# Mutating a nanobody against an Rrf2 family regulator

The target is an Rrf2 family transcriptional regulator from Bacteroidota: MNARFQIAVHILTLLYHANGEVYSSDFISGSVNANPALIRKELSNLRKHGLIESKEGKTGGYTLSKSAGLITLADIYNAVKPASPLGLAKNQPHPECLVGKQVNKHISVLYQDIDHNITQQLDSITLADFGKKFA

The starting binder is a nanobody (VHH): QVQLQESGGGLVQAGGSLRLSCAASGIDISDEVMAWYRQTPGKQRERIAIIGINNNAFYVDSVKGRFTISRDDAKNTMYLQMNSLIPEDTAVYYCNLEYDYEDKVHFFWGRGTQVTVSS

Predicted structure:
Amino acid sequence: MNARFQIAVHILTLLYHANGEVYSSDFISGSVNANPALIRKELSNLRKHGLIESKEGKTGGYTLSKSAGLITLADIYNAVKPASPLGLAKNQPHPECLVGKQVNKHISVLYQDIDHNITQQLDSITLADFGKKFA
Amino acid sequence: QVQLQESGGGLVQAGGSLRLSCAASGIDISDEVMAWYRQTPGKQRERIAIIGINNNAFYVDSVKGRFTISRDDAKNTMYLQMNSLIPEDTAVYYCNLEYDYEDKVHFFWGRGTQVTVSS
């Protein structure tokens, strides 16, 4: 399980409830109660994926880049999945037990199907839908 | 040390096209957030196009469908293709780079290039 998805959802939910106000990285780190360096790295990643924008100025800070109703949980998943050094969820150590190309091919197809199903389910839920649970 | 140099502005008739370039030096722009802003006299700069990781792009409504932001990592250069220009596009156009280092976002700006669209 990649904790980055939960952290990213937490960050974006905070910014949704900010209702256009600019929140600093220090405030966000305190609210998520996580390592500030980790939060700043995730904020940089979310900004590069176009989900948040940074404001120029003395205080600096972050807002959503678009309406929470236009951001899906799939958008968030894809932003943290591609930022992972690994692509598909094949990071689990597995003992080598293959007998040929056919086993590897079938497992690869299975993993692609699982990722597709996860993405489809997440695409049906917007940040606004999810964030209403914390109001 | 970081420098952004815009070029490609000028005078063009309505309906015409221009391609703006922003050459960066002192920094690698690959996967960084870059944007084009424009400013008319007496108004604040407005961001009209932004490009980020995997070359994902976003546009304001007034330019969507007419302008295309892109970049060439090998040339360390960002572009703005402006088609179907109208007099309201007349402005100074600025290149912007947002860069993360030492746990801060740094904003770098070019000097601007004038685009004038005659009717």

The site centers on a basic, helical stretch of the target carrying Arg40, Ser44, Arg47, Lys48 and His49, followed by a loop at Gly50 and a strand at Ser54. The starting nanobody meets it with acidic residues: Glu32 in CDR1 pairs with target Lys48, Glu98 and Asp100 in CDR3 with target Arg47, and Asp103 with target Arg40. In CDR2, Ile53 lies against target Lys48 and His49.

Numbering is sequential along each chain and follows no antibody scheme. All structures and binding changes here are computational predictions, not experimental observations. Each design is made from, and compared with, the best so far, called the incumbent.

## 1. D31G and D103N

What happens when D31G in CDR1 is combined with D103N in CDR3?

Result: The pair is predicted to diminish binding greatly, and the starting design remains the incumbent. Binder Asp31 only grazes target Lys48, whereas Asp103 forms a salt bridge with target Arg40. The mutant cannot be placed reliably on the target. Loss of that charge pair may be responsible, but a more flexible CDR1 could also contribute.

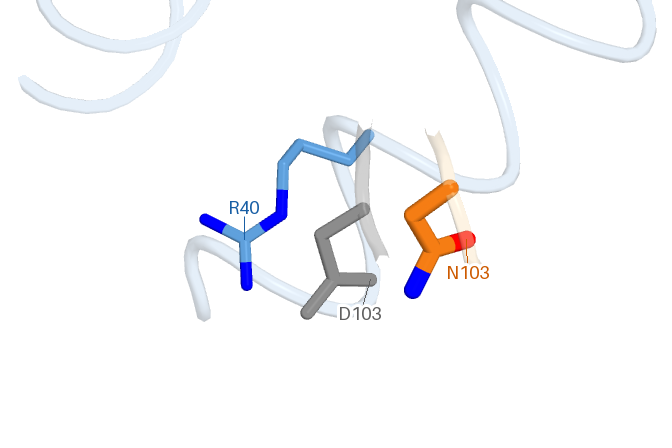
D103N is shown with the old side chain in gray, the new one in orange and target Arg40 in blue. These views use one predicted model apiece and draw its polar contacts as dashes; some don't hold up in repeat predictions, and the text doesn't count them.

## 2. E98Q

How does the starting design respond to E98Q in CDR3?

Result: The mutant underperforms in silico and is set aside. Glutamine resembles glutamate in shape but lacks the charge for its salt bridge with target Arg47. The interface as it stands may depend on that bridge, though the mutant's modelled position is too uncertain to confirm this.

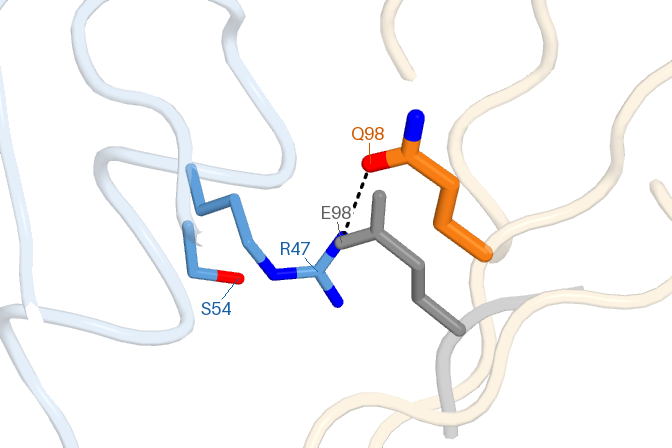
E98Q is shown with target Arg47 and Ser54.

## 3. G52F

What does G52F in CDR2 do?

Result: It is predicted to boost binding and gives a new incumbent. Binder Gly52 hardly reaches target Lys48, while phenylalanine rests against Lys48, His49 and Gly50, probably filling unused space. The backbone of binder Asp31 also gains a hydrogen bond to Lys48. These gains apparently outweigh the packing lost between binder Val33 and target Arg47, and between binder Phe107 and target Ser54 and Lys55.

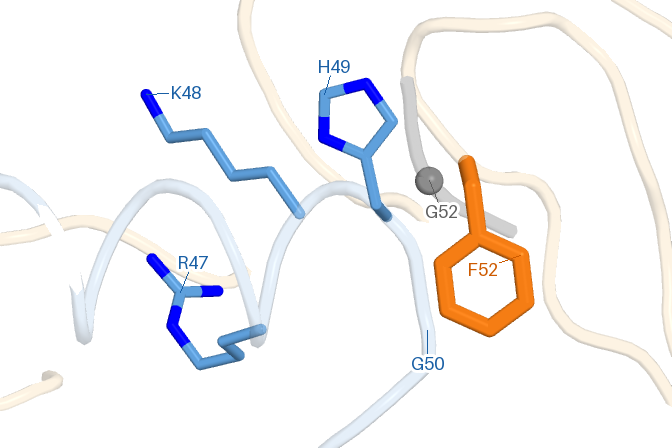
G52F is shown beside target Arg47, Lys48, His49 and Gly50.

## 4. E98Q

How does E98Q fare in the incumbent carrying Phe52?

Result: This time it is expected to enhance affinity, and it is kept. Gln98 replaces the salt bridge to target Arg47 with hydrogen bonds from its side chain and backbone. Binder Asp100 gains packing against target Ser44, and binder Asp103 a hydrogen bond to target Ser25. Only Phe52 distinguishes this design from design 2, so it may steady the complex enough for a neutral partner to suit Arg47.

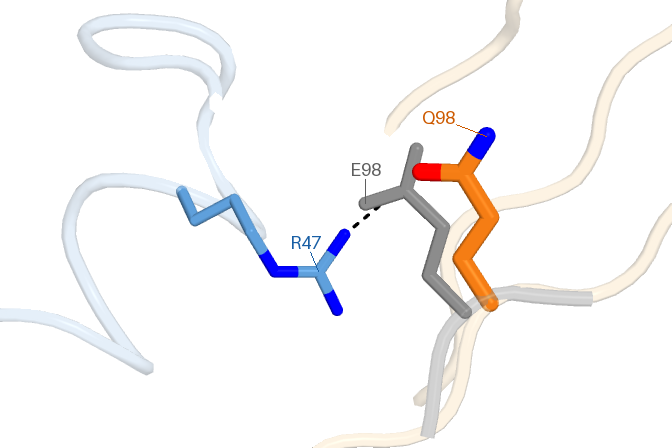
E98Q is shown with target Arg47.

## 5. N56W and F107H

What follows from pairing N56W in CDR2 with F107H in CDR3?

Result: The design is more likely to bind, by the model, and both mutations are carried forward. Binder Asn56 has no lasting contact, but the broad tryptophan ring reaches target Gly50, Leu51, Lys66 and Asp75. His107 gives up the packing and backbone hydrogen bond of Phe107 with target Glu56, and binder Gln98 and Val105 lose backbone hydrogen bonds too. The new packing plausibly compensates, although neither mutation is tested alone.

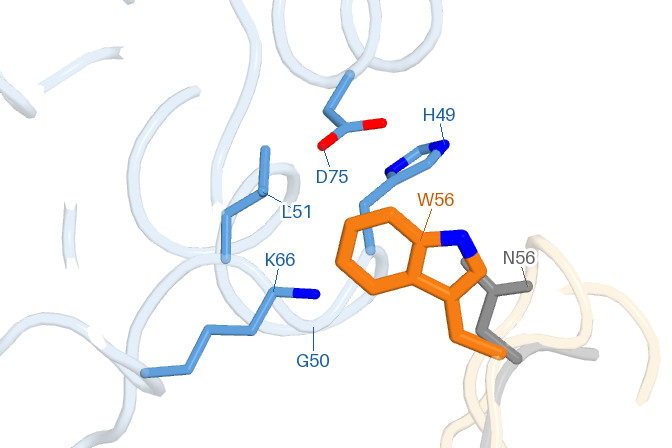
N56W is shown among target His49, Gly50, Leu51, Lys66 and Asp75.

## 6. E102G

What is the effect of E102G in CDR3?

Result: It is predicted to be neutral, so the incumbent stays. Neither glutamate nor glycine holds a contact with the target here, which may explain why the side chain is dispensable.

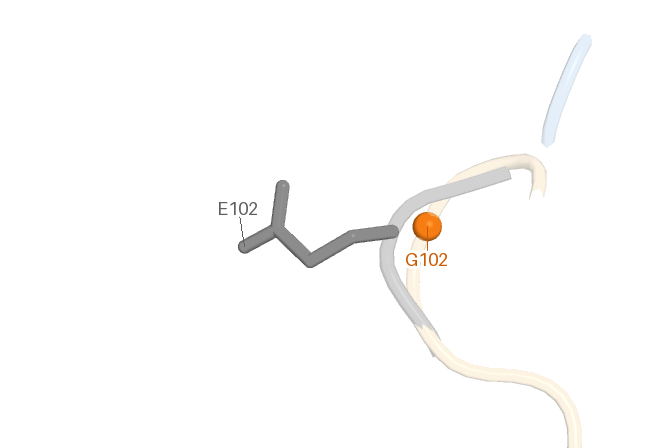
E102G is shown with no target residue near enough to draw.

## 7. Y101E

How does Y101E in CDR3 compare with the incumbent?

Result: It performs about equally in silico and is not adopted. Both the tyrosine and the glutamate lack a stable partner on the target. Extra negative charge alone appears to offer little, even against a basic site.

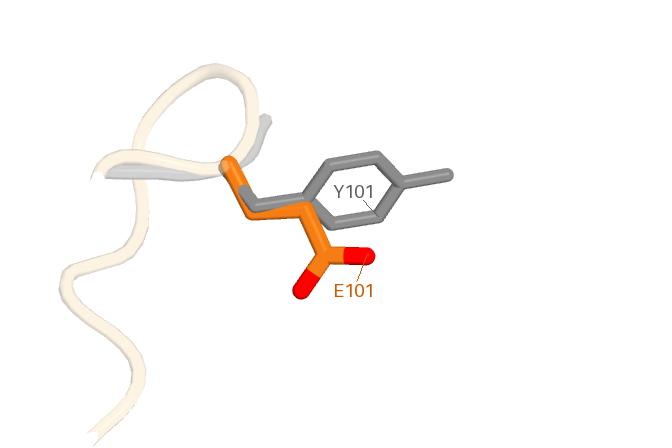
Y101E is shown without target residues, as none lies close enough.

## 8. W56E

What happens with W56E in CDR2?

Result: The mutation is expected to reduce affinity, and Trp56 is retained. In place of the ring's packing on target Gly50, Leu51, Lys66 and Asp75, glutamate merely brushes His49 and Lys66. Binder Asn54 also loses its hydrogen bond to the His49 backbone. This patch seems to reward broad surface coverage more than a charge opposite to that of Lys66.

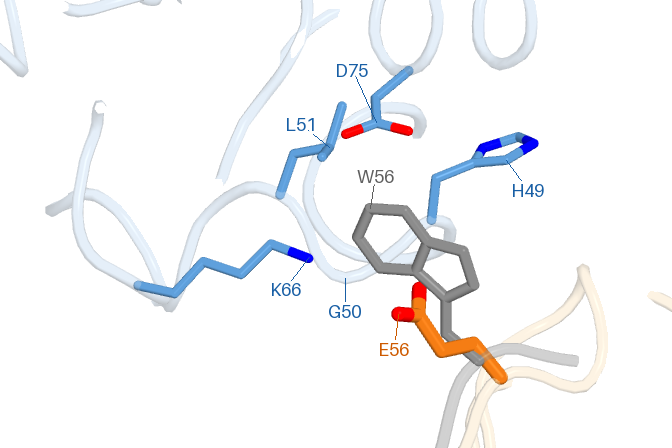
W56E is shown with target His49, Gly50, Leu51, Lys66 and Asp75.

## 9. N55G, F58R, Y101E and E102G

What comes of combining N55G and F58R in CDR2 with Y101E and E102G in CDR3?

Result: The combination outperforms the incumbent in silico, and all four mutations are kept. Where binder Phe58 only skims the surface, Arg58 hydrogen bonds to target Ser65 and the Gly50 backbone, despite the like charge of nearby target Lys66. Binder Trp56 loses its contact with Gly50. Binder positions 55 and 101 remain unengaged, and Gly102 lightly touches target Arg40 and Tyr62. The arginine's bonds are a plausible explanation, but its contribution is not isolated.

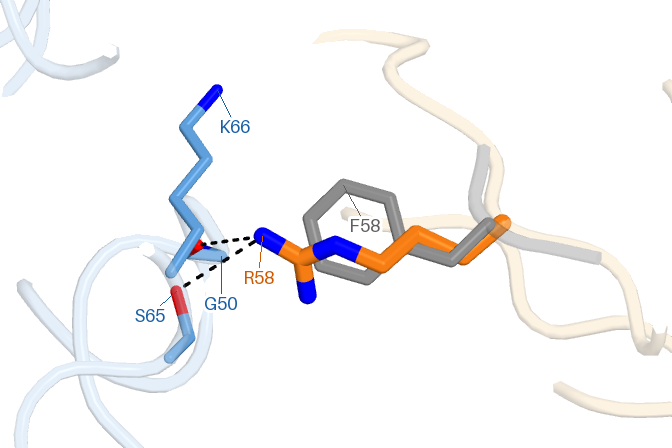
F58R is shown with target Gly50, Ser65 and Lys66.

## 10. N54S

How does the incumbent respond to N54S in CDR2?

Result: The mutation is predicted to be deleterious and is dropped. Binder Asn54 lies against target His49 and hydrogen bonds to its backbone. Serine, probably too short to do the same, makes only glancing contact. Binder Trp56 also comes away from target Leu51 and Asp75, suggesting that Asn54 helps position the ring.

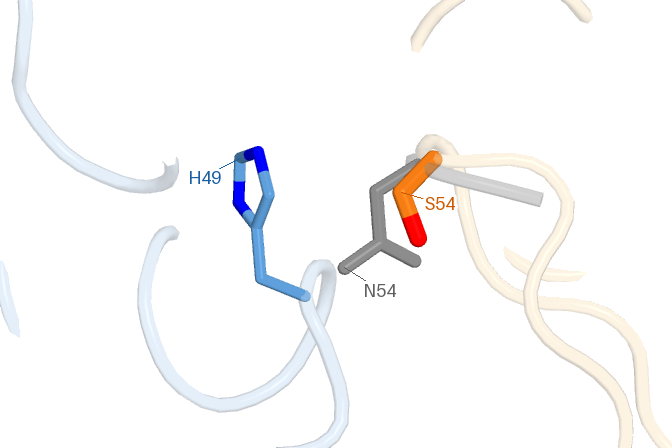
N54S is shown next to target His49.

## 11. I53G

What does I53G in CDR2 do?

Result: By the model, this design is far less likely to bind, so Ile53 stays. Glycine preserves the hydrogen bond between its backbone and that of target Lys48, but has no side chain to cover Lys48 and His49. Binder Phe52 loses its packing on both, and binder Asp31 its hydrogen bond. New contacts elsewhere, including a salt bridge from the nanobody's own Arg47 to target Glu53, evidently do not compensate. Ile53 may both grip the target and brace its neighbors.

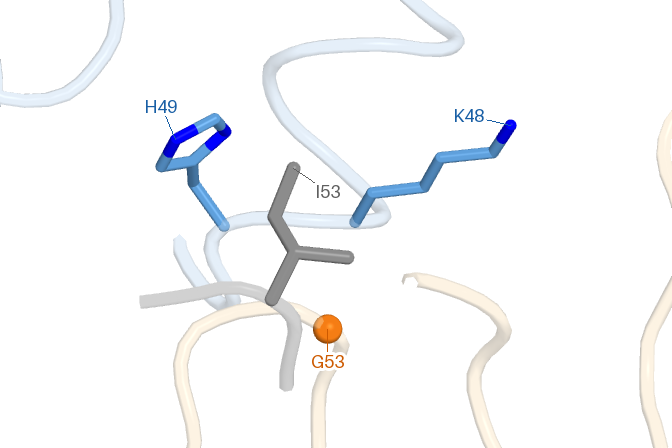
I53G is shown with target Lys48 and His49.

## 12. E32Y, N54L, W56Y and R58Y

What happens when E32Y in CDR1 accompanies N54L, W56Y and R58Y in CDR2?

Result: The set is expected to reduce affinity sharply, and the incumbent stands. Tyr32 loses the salt bridge to target Lys48. Leu54 still touches target His49, but its side chain cannot hydrogen bond. Tyr56 trades the tryptophan's packing for a hydrogen bond to target Lys66. Tyr58 lies against target Ser65 and Lys66 and keeps a bond to Ser65, but not to Gly50. Any of these losses could contribute.

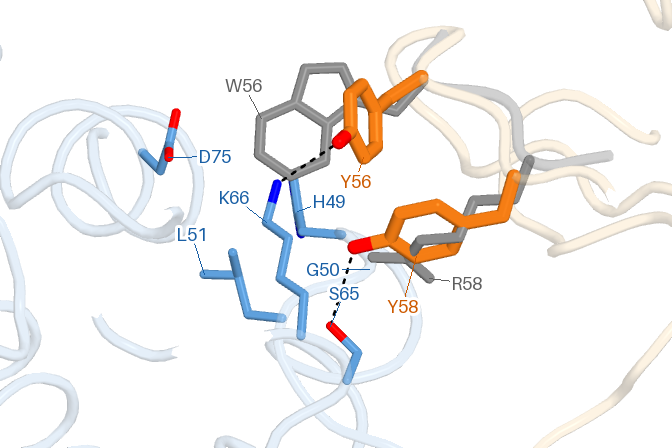
R58Y and W56Y are shown with target His49, Gly50, Leu51, Ser65, Lys66 and Asp75.

## 13. G55N, W56N, R58I and E101Y

How do G55N, W56N and R58I in CDR2 fare together with E101Y in CDR3?

Result: The design underperforms by a wide margin in silico and is discarded. Asn56 and Ile58 hold no contact with the target, so the tryptophan's packing and the arginine's hydrogen bonds vanish together. Binder Asp103 also loses a hydrogen bond to target Tyr62. Binder positions 55 and 101 are unengaged either way, making 56 and 58 the likelier causes.

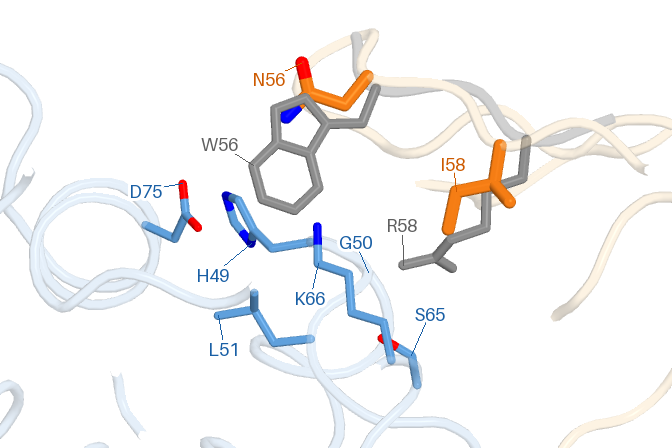
W56N and R58I are shown with target His49, Gly50, Leu51, Ser65, Lys66 and Asp75.

## 14. F52H

What is the effect of F52H in CDR2?

Result: It is predicted to diminish binding, and Phe52 remains. Both rings lie against target Lys48, His49 and Gly50, so the local contacts do not explain the difference. Farther away, binder Arg58 exchanges its hydrogen bonds for a salt bridge with target Glu53, Trp56 regains target Gly50, and Asp103 loses its bond to target Tyr62. The smaller, more polar ring may shift how the nanobody sits.

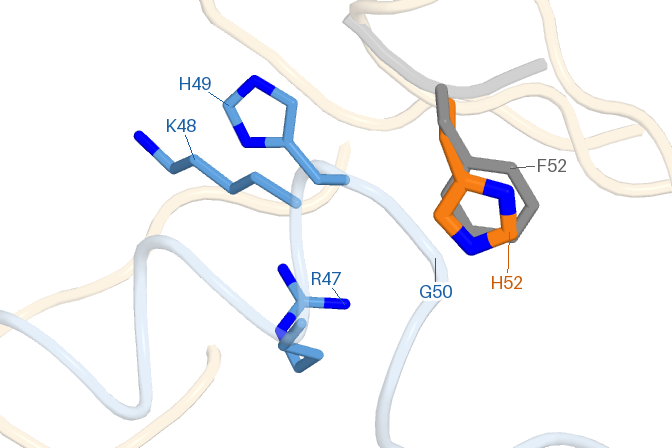
F52H is shown beside target Arg47, Lys48, His49 and Gly50.

## 15. W56I, R58Q, K104R and V105L

What follows from W56I and R58Q in CDR2 plus K104R and V105L in CDR3?

Result: Together they are predicted to be deleterious, and none is kept. Ile56 and Gln58 lose their predecessors' contacts, while binder Asn54 loses its bond to target His49 and binder Asp100 its packing on target Lys48. Binder position 104 stays unengaged. Leu105 keeps the valine's contact with target Arg47 and adds Ser54, apparently too little to offset the losses.

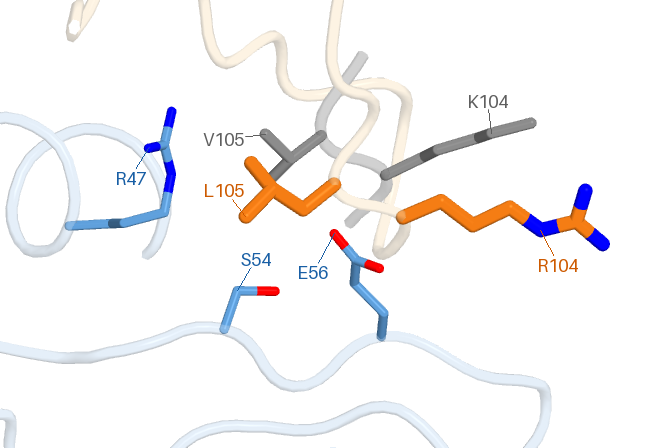
V105L and K104R are shown with target Arg47, Ser54 and Glu56.

## 16. D31E

How does D31E in CDR1 compare with the incumbent?

Result: Affinity is expected to stay about the same, and Asp31 is retained. Either residue hydrogen bonds to target Lys48 through its own backbone, so side-chain length probably matters little.

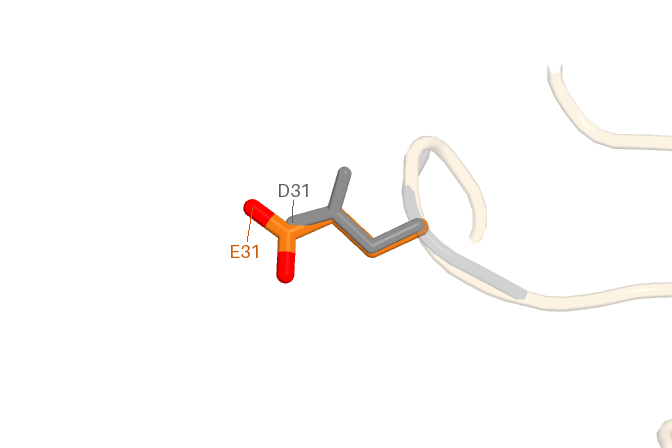
D31E is shown with no target residue close enough to draw.

## The best design

Design 9 is the best overall and far outperforms the start in silico. It carries G52F, N55G, N56W, F58R, E98Q, Y101E, E102G and F107H, and its interface is modelled with confidence.

Its sequence is: QVQLQESGGGLVQAGGSLRLSCAASGIDISDEVMAWYRQTPGKQRERIAIIFINGWARYVDSVKGRFTISRDDAKNTMYLQMNSLIPEDTAVYYCNLQYDEGDKVHHFWGRGTQVTVSS

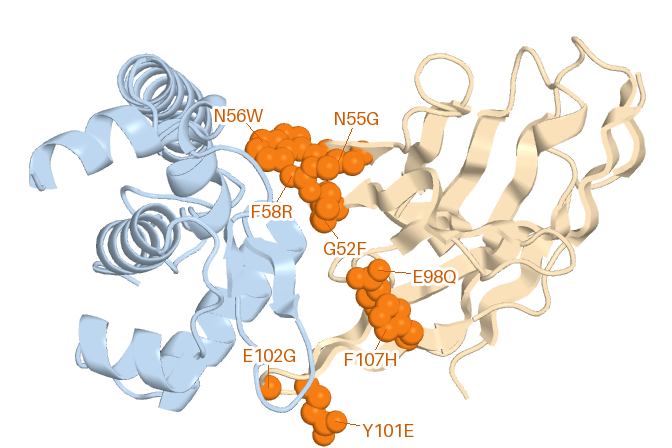
The whole complex is shown with the target in pale blue, the binder in pale orange and side chains that differ from the start as orange spheres.

## What this target wants from a binder

The predictions favor a CDR2 fitted closely around target residues 48 to 51. Binder Phe52 and Ile53 supply hydrophobic bulk against Lys48 and His49, and Asn54 offers an amide that reaches the target backbone. Binder position 56 does best with a large ring spanning target Leu51, Lys66 and Asp75. A long hydrogen bond donor, arginine, appears to suit position 58, though it is tested only in combinations.

Around this core, the favored binder keeps acidic Glu32 and Asp100 opposite target Lys48 and Arg47, and Asp103 near target Ser25, Arg40 and Tyr62. Neutral Gln98 is preferred only once Phe52 is present. Binder positions 101 and 102 tolerate the single mutations tried, and position 31 accepts glutamate.

The predictions argue against histidine at binder position 52, shrinking Ile53 or Asn54, giving up Trp56, and removing the acids at 31 and 103 together.